# Fitting a nanobody to S-adenosylhomocysteine hydrolase

The site on S-adenosylhomocysteine hydrolase from Vibrionaceae posed a problem of mixed chemistry. Its helices presented a tryptophan and several aliphatic side chains among charges of both signs, next to a loop bearing asparagine and serine. A binder had to cover the nonpolar surface without stripping water from polar groups and leaving them unpaired.

Target sequence: MLLDAFRALFWREFNSIHDGAAYFHVRPVTVKRWLDGSTPPNPMAEKLLIIKARGYLPNDLNWQGFKVNEARAVIITPDGREFAPRELEAFPLWRDQYHALKDRYGLIERPPVKPAAAPVTIYRGGKRKQPAPWIPTRDKMK

Starting nanobody (VHH) sequence: QVQLVESGGGLVQPGRSLRLSCAASGYDFEDYKNAWYRQAPGKQRELVASIAMHDLTDYADSVKGRFTISRDNGKNTVYLQMNSLKPEDTAVYYCNVDGREYWGQGTQVTVSS

Modelled complex:
Amino acid sequence: MLLDAFRALFWREFNSIHDGAAYFHVRPVTVKRWLDGSTPPNPMAEKLLIIKARGYLPNDLNWQGFKVNEARAVIITPDGREFAPRELEAFPLWRDQYHALKDRYGLIERPPVKPAAAPVTIYRGGKRKQPAPWIPTRDKMK
Amino acid sequence: QVQLVESGGGLVQPGRSLRLSCAASGYDFEDYKNAWYRQAPGKQRELVASIAMHDLTDYADSVKGRFTISRDNGKNTVYLQMNSLKPEDTAVYYCNVDGREYWGQGTQVTVSS
Repeated sequence: MLLDAFRALFWREFNSIHDGAAYFHVRPVTVKRWLDGSTPPNPMAEKLLIIKARGYLPNDLNWQGFKVNEARAVIITPDGREFAPRELEAFPLWRDQYHALKDRYGLIERPPVKPAAAPVTIYRGGKRKQPAPWIPTRDKMK
Repeated sequence: QVQLVESGGGLVQPGRSLRLSCAASGYDFEDYKNAWYRQAPGKQRELVASIAMHDLTDYADSVKGRFTISRDNGKNTVYLQMNSLKPEDTAVYYCNVDGREYWGQGTQVTVSS
């Protein structure tokens, strides 16, 4: 990628040279050389930066079993249900409509669909990353 | 130990200018993104401007064209030049490094007739 693009993306994702160096598992001087343009960035580091900037499903217990199918542009739940991006964007509106109908006409219930058998409870492979600092918790779901 | 000291705040009339300074110490100043935040009474703290290596800057939409962030690496100091001040700019202005951990004490800026 072009140097100015790398610089802009880097400083969007990191607050310091040291944070970036820790993320890429390189020395701070290596990151400085990438940002100065004296050494081209490692191609794997560029790819990691792009993936970080786009976002991906975190290595987190609450996201275990969720998958992305890129060709169909969906998120797949552990029980195999698929959600398109437009459906996710619309969900708050549908939730609000449901609550308005429930408040006006009474409870409209369906039995909750149990997830399919959970995937292995071991965290997904990847580096020794802690869960994201902003983790949906049981307290938030209550 | 990281220390950030803001200065340059005050009471000014609308349309006037102020220049804030943040003297920094205790870290490799050039290696970090520096920022100005502000917090008006009863509101959440918001990002005003940030500056990173090679003078890469970013601004909140509400201040673009009026405010300019800059720095002097020789003095370990970050500046915020605030032009065309409006009453809506009234807030405590905070200098920040590392986005989360290191904050100054703040300097009050009041814009009123």

All structures and binding effects described here were computed rather than measured. Residues are numbered sequentially along each chain, not by an antibody scheme. Each mutant was made from the best design so far, called the current lead.

## CDR1 and the surface around target H18

The first mutant changed binder Y to R at position 32 and D to N at position 98, which made it a poorer predicted binder than the starting design. In CDR1, Y32 had rested against target S16 and H18, whereas arginine kept only S16. In CDR3, N98 removed a negative charge near target D19 but gave up a backbone hydrogen bond to target N15. Binder D31 also lost its hydrogen bond to target H18, and binder H54 its packing on target L35. Any relief of repulsion apparently fell short of these costs.

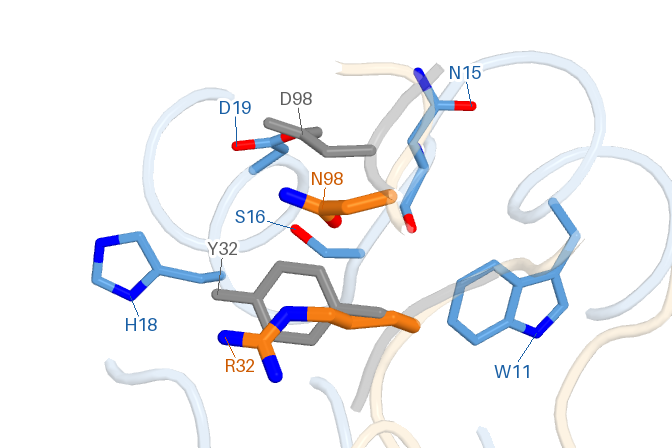
Y to R at position 32 and D to N at position 98, with old side chains in gray, new ones in orange, and target W11, N15, S16, H18 and D19 in blue. Throughout, dashed lines are the polar contacts of just the one model drawn; a bond that most other predictions lack is treated as absent in the text.

The outcome of D to F at position 28, Y to D at position 32 and L to M at position 56 was a large predicted loss of binding. In the current lead, D28 had grazed target H18, Y32 had lain against target S16 and H18, and L56 had covered part of target W11. The mutant could not be placed reliably on the target, so its contacts offered no explanation.

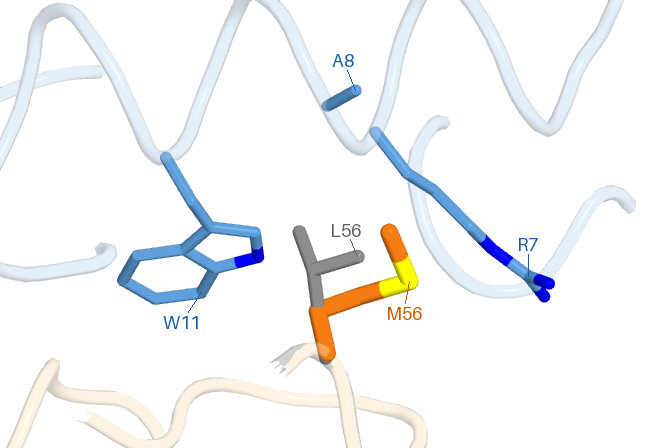
L to M at position 56, overlaid on the earlier design's pose, with target R7, A8 and W11.

After D to Y at position 31, predicted binding improved. The aspartate had formed a hydrogen bond to target H18 and a salt bridge with target K32. Tyrosine gave these up, kept the backbone hydrogen bond to target I17 and the packing on I17 and H18, and extended that packing to target P28 and K32. Binder M53 also reached target K32. A broad ring probably suited the proline and the lysine's hydrocarbon stem better than a small carboxylate did. This mutant became the current lead.

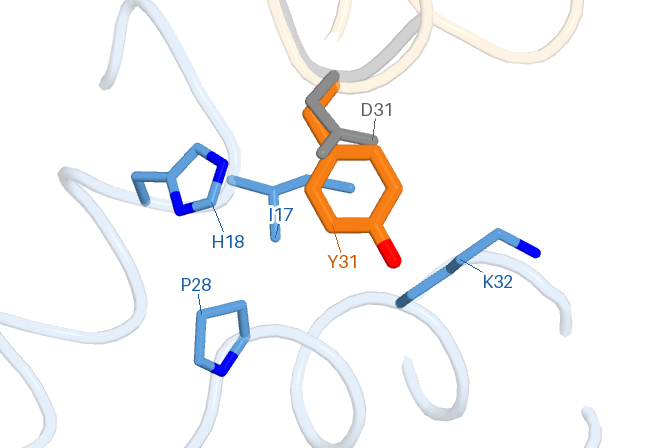
D to Y at position 31, with target I17, H18, P28 and K32.

Compared with the current lead, Y to I at position 32 was predicted to reduce affinity sharply. Where tyrosine had packed against target S16 and H18, isoleucine only skimmed target W11, N15 and S16. Binder M53 traded target I17 and K32 for L35, which binder H54 lost, and a new salt bridge from binder E30 to target K32 did not compensate. The spread of these changes suggested that the tyrosine helped seat the whole binder.

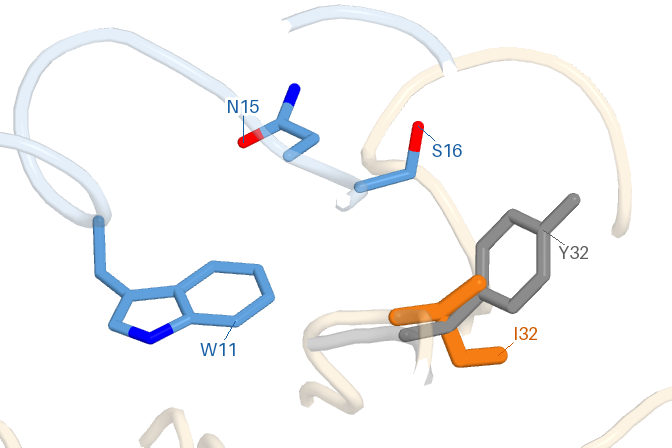
Y to I at position 32, with the old binder overlaid on the new pose beside target W11, N15 and S16.

## CDR2, CDR3 and the surface around target W11 and N15

Relative to the current lead, H to M at position 54, D to N at position 98 and G to S at position 99 made the nanobody a poorer predicted binder. H54 had packed against target R7, L35 and D36 and hydrogen-bonded to D36. Methionine, whose side chain cannot donate such a bond, kept only the packing on D36. N98 retained the backbone bond to target N15 and added packing there, while S99 lost glycine's faint contact with it. Binder M53 exchanged target I17 for D36. Losing the histidine was a plausible cause, but it was not tested alone.

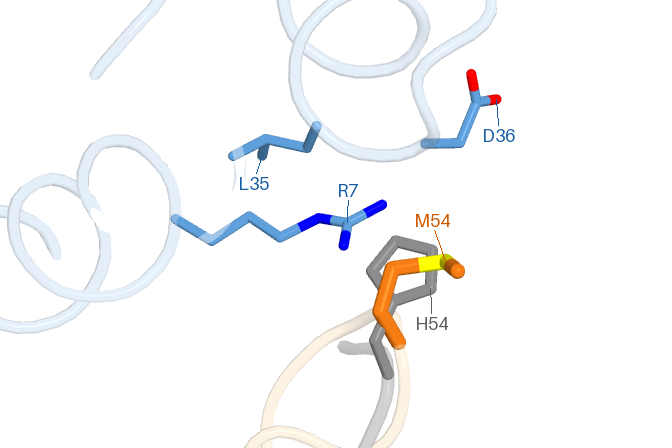
H to M at position 54, with target R7, L35 and D36.

Combining D to S at position 28, Y to I at position 32 and D to E at position 98 resulted in a large loss of computed binding. S28 dropped the hydrogen bond that D28 made to target H18 in the current lead, and I32 again failed to reproduce the packing on target S16 and H18. E98 touched target N15 without the earlier backbone bond. Binder Y31 left target P28 and binder H54 left target L35, although the salt bridge from binder E30 to target K32 reappeared. The isoleucine, already harmful alone, could have accounted for much of this.

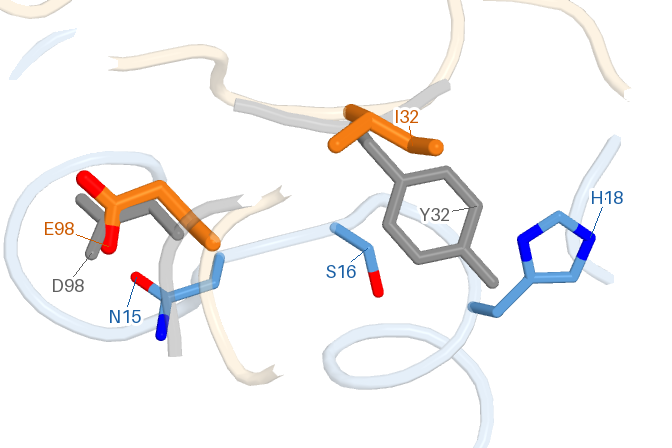
Y to I at position 32 and D to E at position 98, with target N15, S16 and H18.

With L to V at position 56 and D to M at position 98, modelled binding improved. Valine packed against target W11 as leucine had, and methionine replaced the backbone bond to target N15 with packing. An uncharged side chain may have been cheaper to shield from water there, but the contacts did not clearly explain the gain or divide the credit. Both mutations were carried forward.

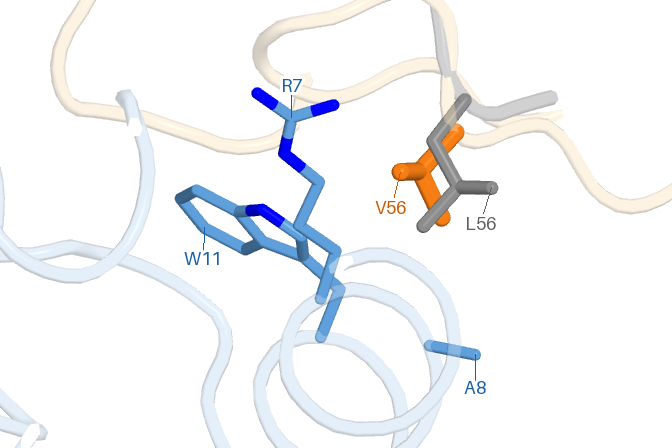
L to V at position 56, with target R7, A8 and W11.

M to S at position 53 was predicted to preserve affinity. Methionine had spanned target W11, I17 and K32, while serine touched only W11 but also hydrogen-bonded to it. Binder H54 gained a hydrogen bond to target R7, and binder D28 lost its bond to target H18. Gains and losses seemed to balance, and the current lead was retained.

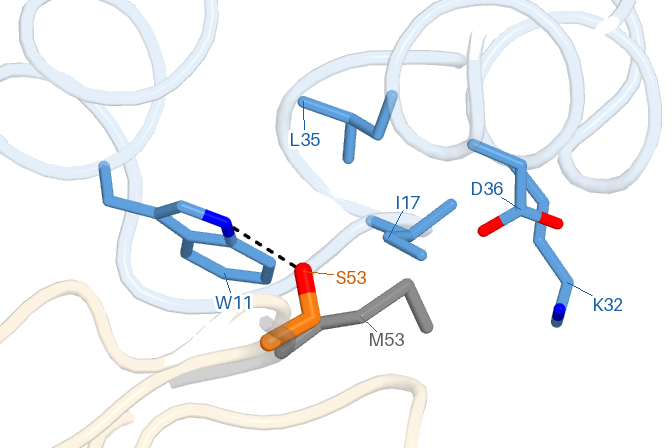
M to S at position 53, with target W11, I17, K32, L35 and D36.

## The loops facing target S16 and K32

E to H at position 30 with Y to N at position 32 made a poorer predicted binder than the current lead. Histidine, like the glutamate before it, hardly reached target K32. Asparagine only brushed target N15 and S16, leaving the tyrosine's packing on S16 and H18 unreplaced, and binder D28 lost its hydrogen bond to target H18. The contacts pointed to binder position 32 as the likelier cause.

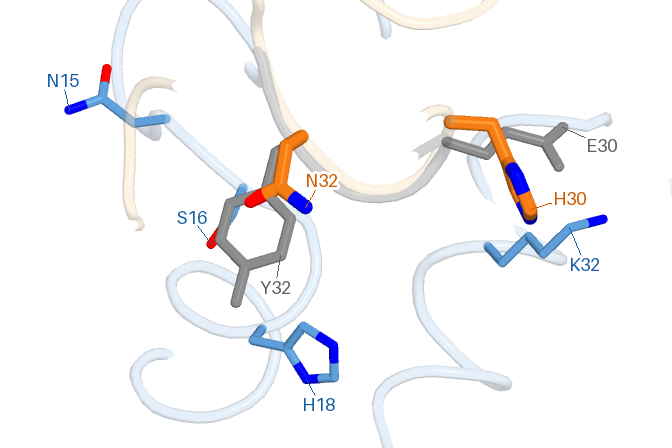
Y to N at position 32 and E to H at position 30, with target N15, S16, H18 and K32.

The outcome of Y to K at position 32 and A to P at position 52 was a large predicted loss of binding. The original residues had packed against target S16 and H18, and against target W11, respectively. No dependable bound arrangement emerged for the mutant. Lysine lacks a flat ring and proline can distort a loop, so either could have contributed.

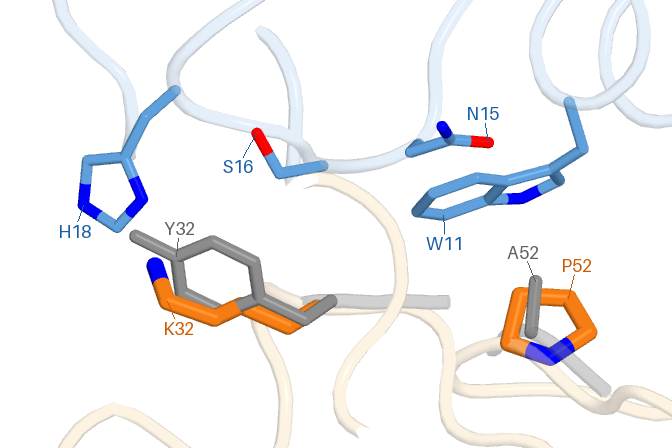
Y to K at position 32 and A to P at position 52, with target W11, N15, S16 and H18.

After E to D at position 30, M to S at position 53 and R to Y at position 100, computed binding improved. D30 formed a salt bridge with target K32, which the longer glutamate had merely grazed. S53 again exchanged packing on target I17 and K32 for a hydrogen bond to target W11. Y100 hydrogen-bonded to target S16, whereas arginine had found no lasting partner. As before, binder H54 gained a bond to target R7 and binder D28 lost its bond to target H18. Several modest polar gains may have added up, and all three mutations entered the current lead.

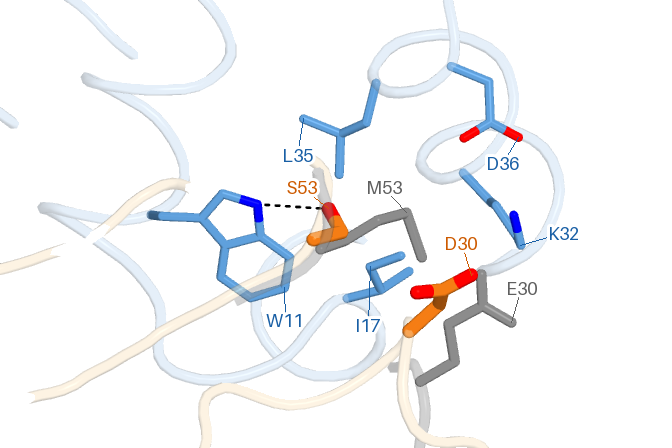
M to S at position 53 and E to D at position 30, with target W11, I17, K32, L35 and D36.

F to I at position 29 was predicted to leave affinity about the same. Neither side chain engaged the target consistently. Elsewhere, binder H54 gained a hydrogen bond to the backbone of target L35, while binder D30 approached the like charge of target D36. Binder Y31 and M98 lost their packing on target P28 and N15, respectively. These indirect shifts had little net effect, and F29 stayed.

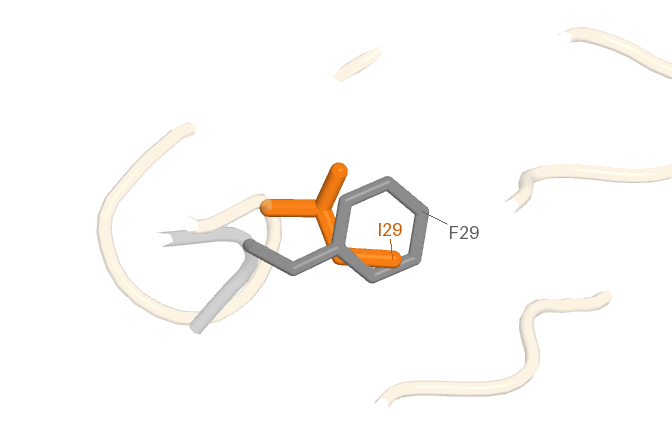
F to I at position 29, with no target residue near enough to be drawn.

## The span from target S16 to D36

Relative to the current lead, Y to R at position 31 and H to D at position 54 made the nanobody a far poorer predicted binder. Y31 had covered target I17, H18, P28 and K32, and H54 had hydrogen-bonded to target R7 and D36. Arginine near target K32 and aspartate near target D36 might each have met repulsion, but the mutant's placement was too uncertain to show this.

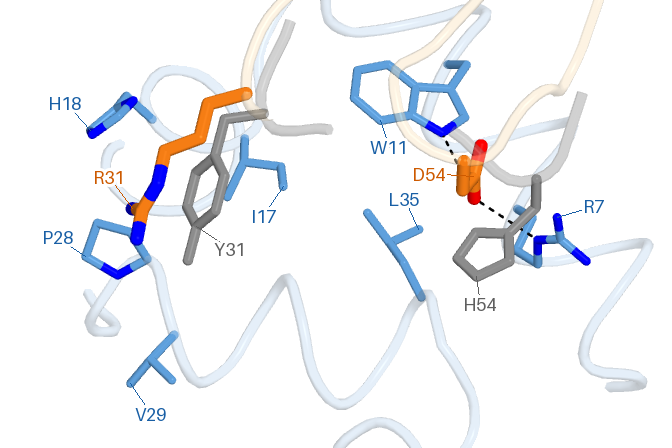
Y to R at position 31 and H to D at position 54, with target R7, W11, I17, H18, P28, V29 and L35.

Changing Y to F at position 31, Y to F at position 32 and K to L at position 33 brought a large loss of modelled binding. The tyrosines had packed around target H18. K33 had lain against target W11 and N15 and hydrogen-bonded to both, including a backbone pairing with N15. The mutations removed the tyrosine hydroxyls and the lysine amino group together. Disrupting the K33 network was a reasonable explanation, but without a trustworthy model of the complex the hydroxyls could not be ruled out.

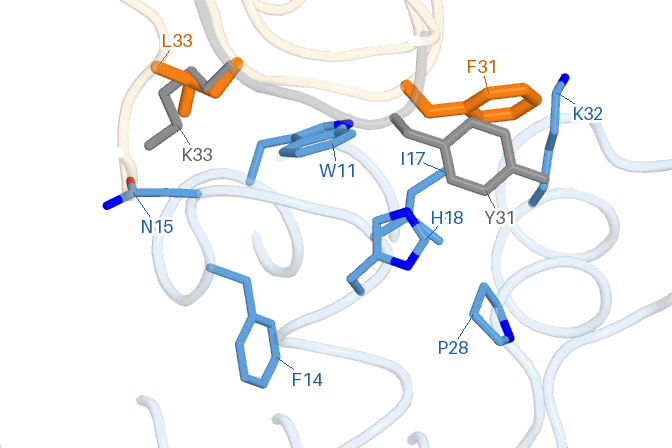
Y to F at position 31 and K to L at position 33, overlaid on the earlier design's pose, with target W11, F14, N15, I17, H18, P28 and K32.

Predicted binding remained comparable after Y to R at position 100. Restoring arginine removed the hydrogen bond to target S16 and supplied no stable replacement, which suggested that this bond contributed little by itself. The current lead kept Y100.

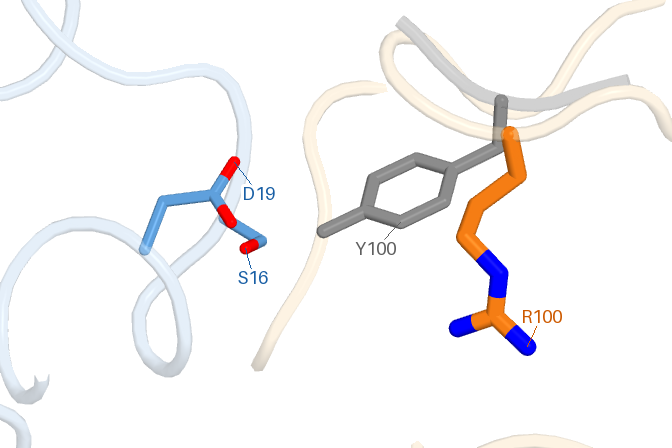
Y to R at position 100, with target S16 and D19.

Compared with the current lead, S to L at position 53 was predicted to preserve affinity. Leucine lost the hydrogen bond to target W11 but still packed there and also reached target K32. Binder H54 switched a hydrogen bond from target R7 to the backbone of target L35. Polar bonding and wider packing again appeared interchangeable at this position, and S53 was kept.

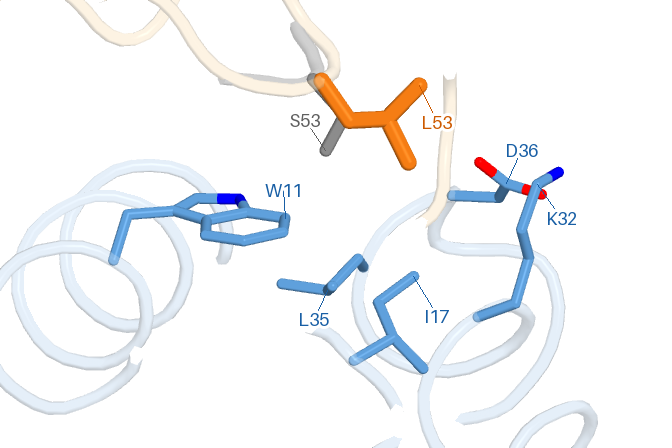
S to L at position 53, with target W11, I17, K32, L35 and D36.

## The whole interface

The best design overall differed from the start by carrying D30, Y31, S53, V56, M98 and Y100. It was predicted to bind far better than the starting nanobody, with moderate confidence in the modelled interface.

Final sequence: QVQLVESGGGLVQPGRSLRLSCAASGYDFDYYKNAWYRQAPGKQRELVASIASHDVTDYADSVKGRFTISRDNGKNTVYLQMNSLKPEDTAVYYCNVMGYEYWGQGTQVTVSS

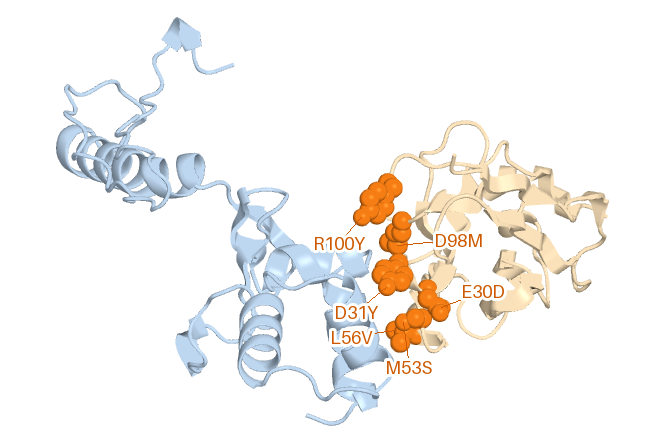
The final complex, with the target in pale blue, the binder in pale orange, and side chains that differ from the start as orange spheres.

The predictions favored an interface built on binder positions 31 to 33 and 54. Position 31 did best with tyrosine spread across target I17, H18, P28 and K32, even at the price of a salt bridge. Position 32 favored tyrosine against target S16 and H18. Every mutant that replaced it fared worse, although only isoleucine was tested alone. Lysine at 33 and histidine at 54 combined packing with hydrogen bonding, the former to target W11 and N15 and the latter to target R7 and D36. The case for keeping them rested on those contacts and on mutants with several changes.

The surrounding binder positions appeared more tolerant. Position 53 accepted methionine, serine or leucine against target W11, position 29 phenylalanine or isoleucine, and position 100 tyrosine or arginine. Aspartate at 30, valine at 56 and methionine at 98 belonged to favorable combinations without earning individual credit. The predictions argued against aliphatic, small polar or charged replacements for binder Y32, and against combinations that put arginine at 31, proline at 52 or aspartate at 54, or that removed the hydrogen-bonding side chains at 33 and 54.